Engineer: A glutamate sits on a helix of our target, a bacterial glyoxalase, within the site covered by an antibody Fv.

The target sequence is: MSYDMMVFDPAVAPRDAAAFLEWYDAQTEWSEKHEYDDPAVSVPALQAWFAAIVEHFPPMNGPLADDEDDRPEVTDYSVGQHVIYASFADSVAENAHGLVQVLANAHQVGFFDASGDGAIVFPDGTVVVPE

The starting Fv is: VH: EVQLVQSGAEVKKPGESLKISCKGSGYTFTDYAMGWVRQMPGKGLEWMGDILPVISRSYYSEKFKVQVTISADKSISTAYLQWSSLKASDTAMYYCARIPLTQGYAIDYWGQGTLVTVSS VL: DIVMTQTPLSLSVTPGQPASISCRSSQSIESNYGIISLHWYLQKPGQSPQLLIYEVSNRFEGVPDRFSGSGSGTDFTLKISRVEAEDVGVYYCMQRRRTKLTFGQGTKVEIK

The predicted pose of the binder on its target:
């Protein structure tokens, strides 16, 4: 089992809950023409977020992955232009949940609690919770 | 106003334990790391380690890894540096240091320092 | 394992003249994502250190524009265009890579 969270580009994400979920569904179709494992495709704030989080939760795939690393902190990231989706092992999910949010605030990107209560948090402090 | 206020000077004997504190105020404590830096008399700065309170995880210089414990209490916005058995060579000034999780992790604010004197 | 070496270890400068301090790392400190976490601090006599420059060349808030940082690879420089009496103290470079921080040994700056 995994605990999934997403950070996102707040400049393009809808602020209406229903519209956000449609946008999320579209983003997670993974239809961009690239491998989804390299933050160079992402907007600068997401690149900075990724560089920070991987010091604590290393990537499972991509050029910097270590195939010999089997720690539970090793995390599956799907890296798009405007979103980064992360699937954390349940055993580290509580720490991941805290750190993902602190770094999202520091780098001024949005946060979506995909496996949790579905909270959508924008860096200006706006919180949207689907019903 | 960001402030890092450290506990007062200590005079100890070799073999004694010690825990010094650093209280952060004027900011959200769990949004930052808190580091500890040693300065021996007349010497330069040495990073000892730091803690990331949001996940209660500490990182250490190899030199200090088995000599000290770094901890934090989020409920009172306080970080700690702790020895189980002091040595005379631990005589130094100890600074706490706030580390943002951006800006290359530069130390942006420093405590006033805690002078620890260990002598027989 | 990264060693930061500063040169010179001591400077004596006539007021109003420039000063330059070099910091060299034993290996590249550029992260896998292109970030160079190289910072400069000043410790004035009897005071705690204070941040001057972060990420090679960015002045911290309130730092006068006579301070500038530059560098790439393993070689980094702090320049003071016109040294003032308030600039005396010990200057340190610091790097951070892979959760480890290392200070240079310091450069003492005095006014003649």
């Amino acid at each position: 089992m995994s605990y999934d969270m997403m950070v996102f580009d707040p400049a393009v994400a809808p602020r209406d809950a229903a519209a956000f979920l449609e946008w999320y569904d579209a983003q997670t179709e993974w239809s961009e023409k690239h491998e989804y494992d390299d933050p160079a495709v992402s907007v600068p704030a997401l690149q900075a977020w990724f560089a920070a989080i991987v010091e604590h939760f290393p990537p499972m795939n991509g050029p910097l992955a270590d195939d010999e690393d089997d720690r539970p902190e090793v995390t599956d990231y799907s890296v798009g232009q405007h979103v980064i989706y992360a699937s954390f092992a349940d055993s580290v999910a509580e720490n991941a949940h805290g750190l993902v949010q602190v770094l999202a605030n520091a780098h001024q990107v949005g946060f979506f609690d995909a496996s949790g209560d579905g909270a959508i948090v924008f860096p200006d402090g706006t919180v949207v919770v689907p019903e | 106003e960001v402030q890092l206020v450290q506990s007062g000077a200590e005079v100890k004997k070799p073999g004694e334990s010690l825990k010094i504190s650093c209280k952060g105020s004027g900011y959200t404590f769990t949004d930052y790391a808190m580091g500890w830096v040693r300065q021996m008399p007349g010497k330069g700065l040495e990073w000892m380690g730091d803690i990331l309170p949001v996940i209660s995880r500490s990182y250490y210089s190899e030199k200090f890894k088995v000599q000290v414990t770094i901890s934090a209490d989020k409920s009172i916005s306080t970080a700690y540096l702790q020895w189980s058995s002091l040595k005379a060579s631990d005589t130094a000034m100890y600074y706490c240091a706030r580390i943002p999780l951006t800006q290359g992790y530069a130390i942006d604010y420093w405590g006033q320092g805690t002078l620890v004197t260990v002598s027989s | 394992d990264i060693v930061m070496t500063q040169t010179p270890l001591s400077l004596s400068v006539t007021p109003g003249q420039p000063a330059s301090i070099s910091c060299r790392s034993s290996q590249s400190i550029e992260s896998n994502y292109g970030i160079i976490s190289l910072h400069w601090y000043l410790q004035k006599p009897g005071q705690s250190p204070q941040l001057l420059i972060y990420e090679v060349s960015n002045r911290f808030e309130g730092v006068p524009d006579r301070f500038s940082g530059s560098g790439s690879g393993t070689d980094f420089t702090l320049k003071i265009s016109r040294v003032e009496a308030e600039d005396v103290g010990v200057y340190y470079c610091m790097q951070r890579r892979r959760t480890k921080l290392t200070f240079g040994q310091g450069t003492k700056v005095e006014i003649k």

How do they meet?

Analyst: Every structure and outcome here is a computational prediction, with no measurement behind it. HC and LC mark the binder's heavy and light chains, each numbered sequentially. That glutamate, target E55, forms a salt bridge with LC R96, while HC Y59 hydrogen-bonds to neighboring target H56. CDR-H2 and CDR-H3 lie along the target helix from N95 to H107, and LC Y33 rests against target P39, F50, A51, V54 and L64.

Engineer: Is binding preserved in the HC L52F candidate?

Analyst: No, it's predicted to fall sharply. The CDR-H2 leucine only grazes target H56 and L99, and with phenylalanine the complex has no reliable model. The larger ring may be hard to accommodate in this particular design. The start remains the incumbent.

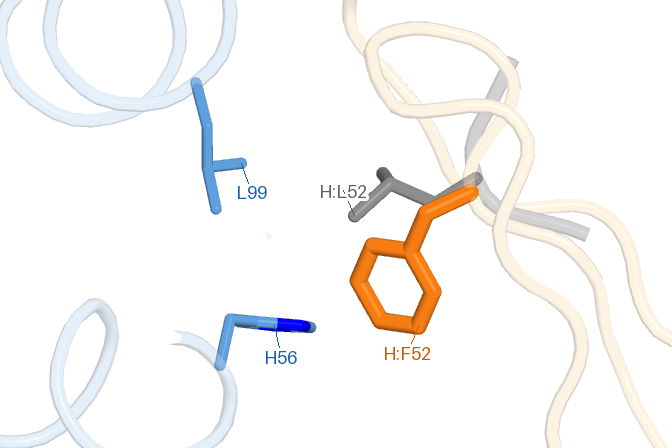
HC L52F is shown with the old side chain in gray, the new one in orange, and target H56 and L99 in blue. Each close-up shows one of several predicted models, with close polar atoms joined by dashes; the text counts only contacts that most of the models share.

Engineer: Does HC L101W make the binder stickier?

Analyst: No, far less sticky in the prediction. This CDR-H3 leucine lies against target L103, a pairing of two aliphatic side chains. Tryptophan leaves the binder's placement uncertain, perhaps because its indole needs more room than the helix face offers.

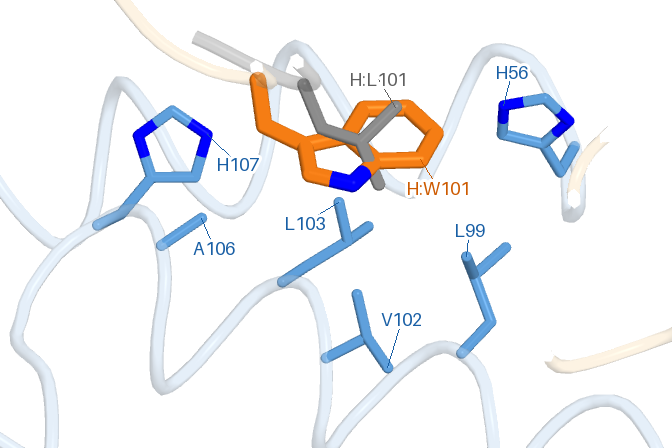
HC L101W is shown with nearby target residues, including L99, L103 and H107.

Engineer: Weaker or stronger: the binder with LC R98K?

Analyst: Stronger, as computed, and it becomes the incumbent. Arginine and lysine both just brush target E55 from CDR-L3. The positive charge stays on a smaller group, but the contacts don't explain the gain.

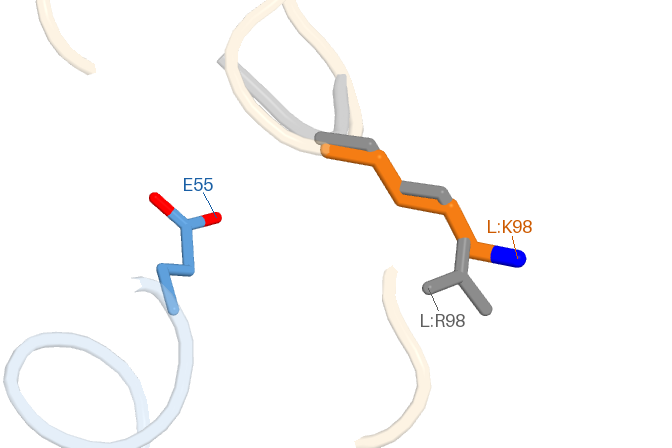
LC R98K is shown beside target E55.

Engineer: Would you label LC N32S a gain, a loss or neutral?

Analyst: Neutral for predicted binding, so the incumbent keeps asparagine. Both residues sit against L64 in a target loop, which suggests this CDR-L1 contact doesn't need the amide.

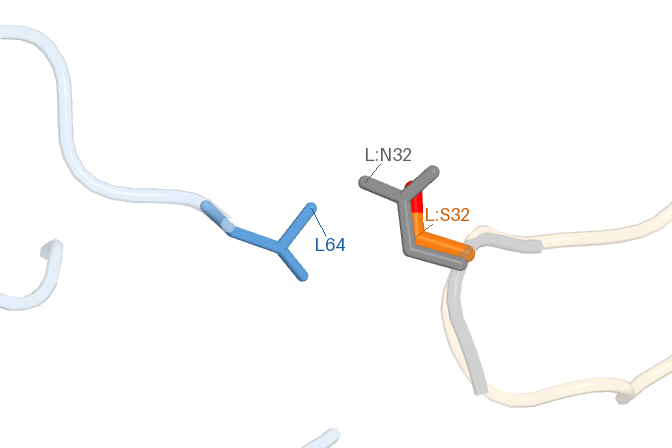
LC N32S is shown beside target L64.

Engineer: Does binding hold up with HC T102Q?

Analyst: Yes, it's predicted to be essentially preserved. Threonine nestles against target A106 and H107, whereas the longer glutamine only skims them. Close packing there seems dispensable, but with no gain, threonine stays.

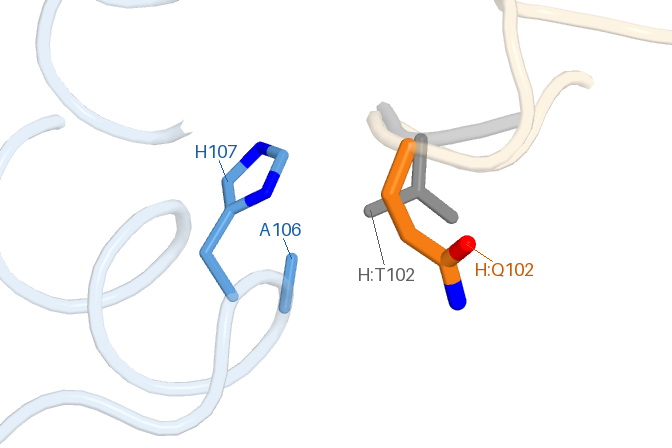
HC T102Q is shown with target A106 and H107.

Engineer: Is the HC V54G candidate stickier?

Analyst: No, it's modelled as much less sticky. Valine covers target G98, L99 and V102, where the target glycine leaves room for a nonpolar group to approach the helix. The edit yields no dependable complex, plausibly because it removes that group and loosens CDR-H2.

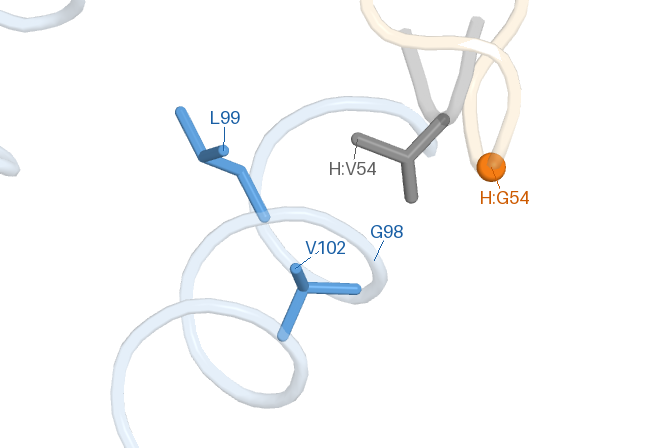
HC V54G is shown with target G98, L99 and V102.

Engineer: Is the binder weaker or stronger with HC L52S?

Analyst: Much weaker, by prediction. In the incumbent, the leucine presses against target H56 and L99, while with serine no binding arrangement is convincing. A small polar side chain probably can't replace that nonpolar surface.

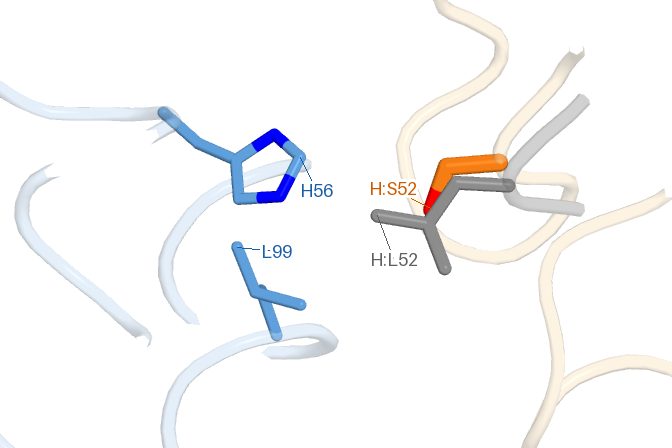
HC L52S is shown with target H56 and L99.

Engineer: Gain, loss or neutral for LC R96K?

Analyst: A computed loss. Lysine still forms the salt bridge with target E55, so charge alone seems insufficient. Arginine's longer reach and flat, multiple hydrogen-bond donor group may meet the carboxylate better.

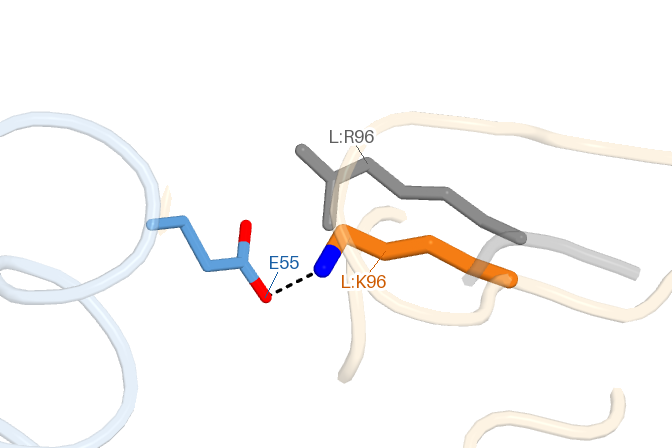
LC R96K is shown beside target E55.

Engineer: Is binding preserved with LC T99V?

Analyst: No, it's expected to drop steeply. Threonine rests against target E55, but valine hardly reaches it, and the salt bridge from LC R96 disappears too. The two side chains are similar in size, so the hydroxyl may help organize CDR-L3 around the glutamate.

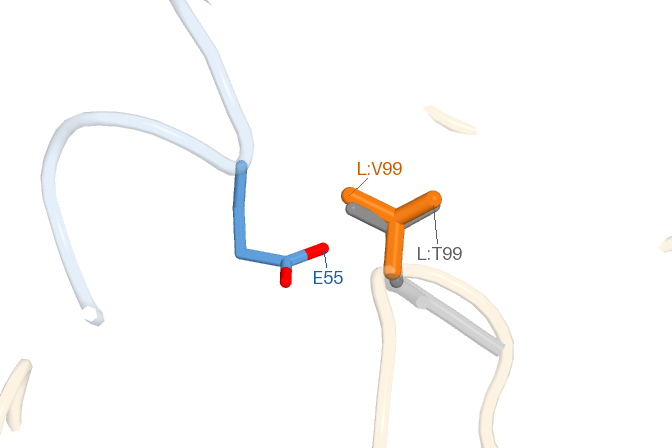
LC T99V is shown beside target E55.

Engineer: Does HC D31I make it stickier?

Analyst: No, the prediction is far less sticky. The CDR-H1 aspartate makes only glancing contact with target V102 and N105, and the isoleucine candidate can't be placed with confidence. This rim position may prefer a polar residue, though such light contacts don't account for so large a loss.

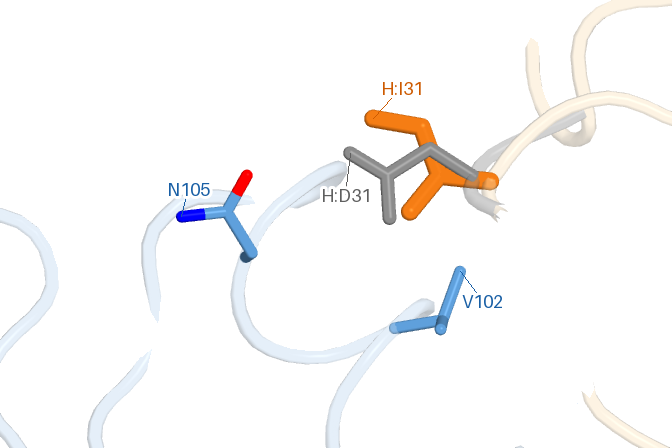
HC D31I is shown with target V102 and N105.

Engineer: Weaker or stronger with HC Y105R?

Analyst: Far weaker, as modelled. Tyrosine lightly touches target A52 and E55. Arginine might seem a natural partner for the glutamate, yet no trustworthy complex emerges. The aromatic ring may be supporting the shape of CDR-H3.

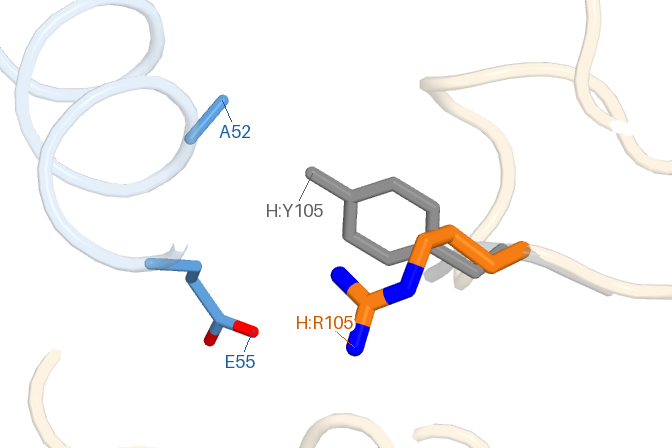
HC Y105R is shown with target A52 and E55.

Engineer: How would you label LC R96N?

Analyst: A large predicted loss. Arginine pairs with target E55, and with asparagine the binding geometry is unresolved. Being short and uncharged, asparagine can't make a salt bridge, which may be why it fares worse than lysine.

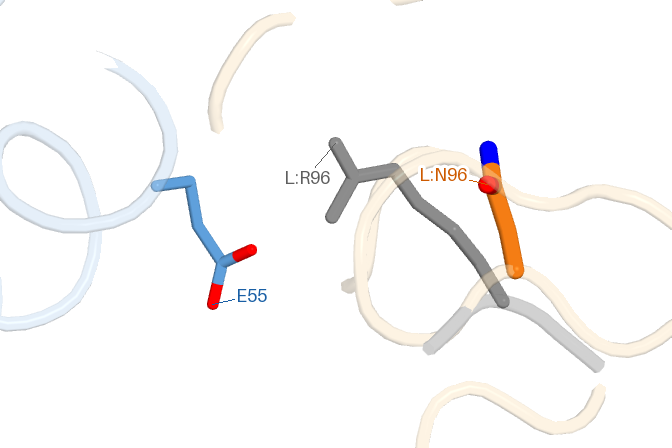
LC R96N is shown beside target E55.

Engineer: Does the HC S58T candidate preserve binding?

Analyst: No, computed binding is greatly reduced. Neither residue has a consistent contact with the target, so the contacts offer no explanation. The added methyl could disturb CDR-H2 next to HC Y59.

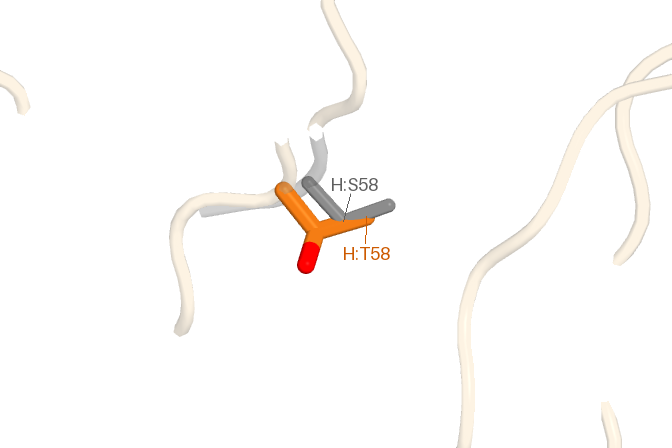
HC S58T is shown with no target residue close enough to draw.

Engineer: Is the binder stickier with HC A106P?

Analyst: No, it's predicted to be less sticky. Neither alanine nor proline steadily touches the target, but HC T102 loses its contact with target H107, and LC Y33 loses target V54. Proline's constrained backbone may shift CDR-H3 and the adjoining light chain. The incumbent still carries only LC R98K.

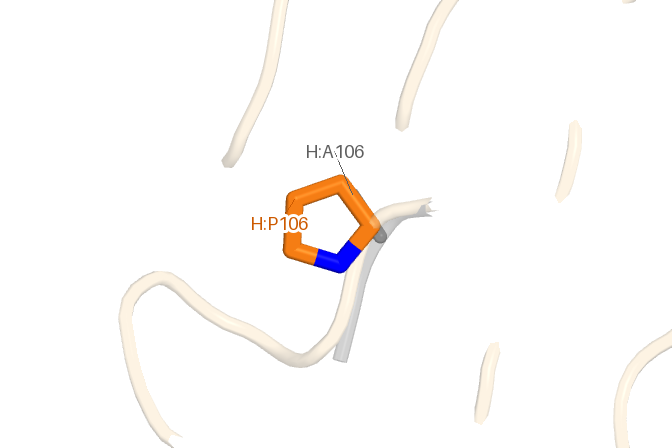
HC A106P is shown with no target residue in drawing range.

Engineer: Weaker or stronger: the candidate with LC L101R?

Analyst: Stronger in the prediction, so this edit joins LC R98K in the incumbent. Neither leucine nor arginine makes lasting contact with the target. An indirect effect on CDR-L3 is possible, but the contacts leave the cause open.

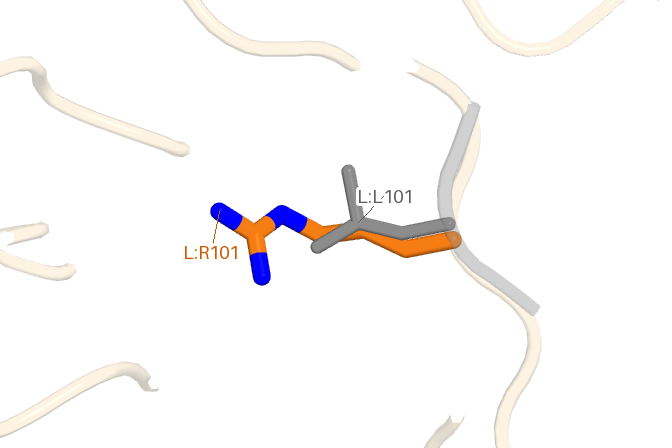
LC L101R is shown with no target residue near enough to include.

Engineer: Gain, loss or neutral for HC L52F on this incumbent?

Analyst: A predicted gain, and the edit is kept. Leucine and phenylalanine both lie against target H56, and the ring may offer the histidine a broader face. Yet the same edit fares far worse in the starting design, so any such benefit depends on context. The two backgrounds differ by LC R98K/L101R, and nothing isolates which edit matters or whether both do.

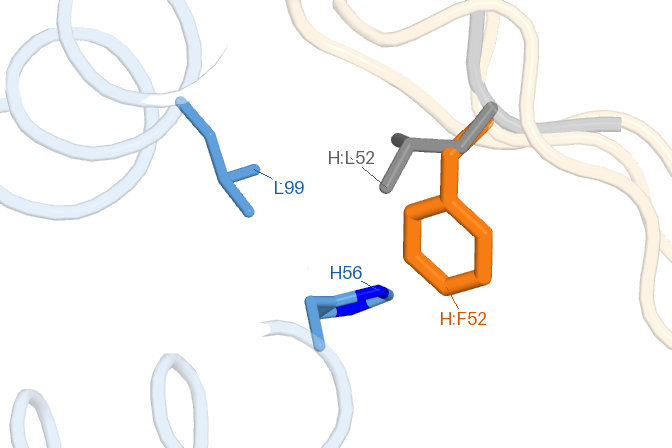
HC L52F is shown with target H56 and L99.

Engineer: Which design is best overall?

Analyst: The one with HC L52F and LC R98K/L101R. Its predicted binding is far better than the start's, and its interface is modelled with confidence.

Its sequence is: VH: EVQLVQSGAEVKKPGESLKISCKGSGYTFTDYAMGWVRQMPGKGLEWMGDIFPVISRSYYSEKFKVQVTISADKSISTAYLQWSSLKASDTAMYYCARIPLTQGYAIDYWGQGTLVTVSS VL: DIVMTQTPLSLSVTPGQPASISCRSSQSIESNYGIISLHWYLQKPGQSPQLLIYEVSNRFEGVPDRFSGSGSGTDFTLKISRVEAEDVGVYYCMQRRKTKRTFGQGTKVEIK

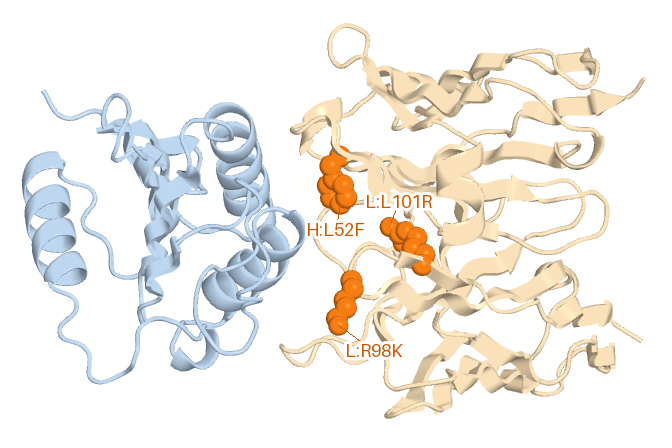
The whole complex is shown with the target in pale blue, the binder in pale orange, and the side chains of HC L52F and LC R98K/L101R as orange spheres.

Engineer: What does this target want from a binder?

Analyst: At target E55, the predictions favor arginine at LC 96 for the salt bridge, with threonine at LC 99 alongside. At target H56, they favor a design that combines the HC Y59 hydrogen bond with a sizable hydrophobic residue at HC 52, leucine or phenylalanine depending on the light chain.

Along the target helix from N95 to H107, the modelled interface rests on medium aliphatic side chains: HC V54, HC I55 and HC L101, whose backbone also hydrogen-bonds to target H107 in the best design. LC Y33 covers the nonpolar patch around target F50, although, like HC I55 and HC Y59, it is never varied. LC 32 tolerates serine and HC 102 glutamine, while lysine at LC 98 and arginine at LC 101 are favored despite little or no direct contact.

The predictions argue against shrinking HC 52 or HC 54, putting tryptophan at HC 101, or replacing LC R96 or LC T99. They also favor keeping HC D31, HC S58, HC Y105 and HC A106, where edits cost predicted binding even though those residues scarcely meet the target.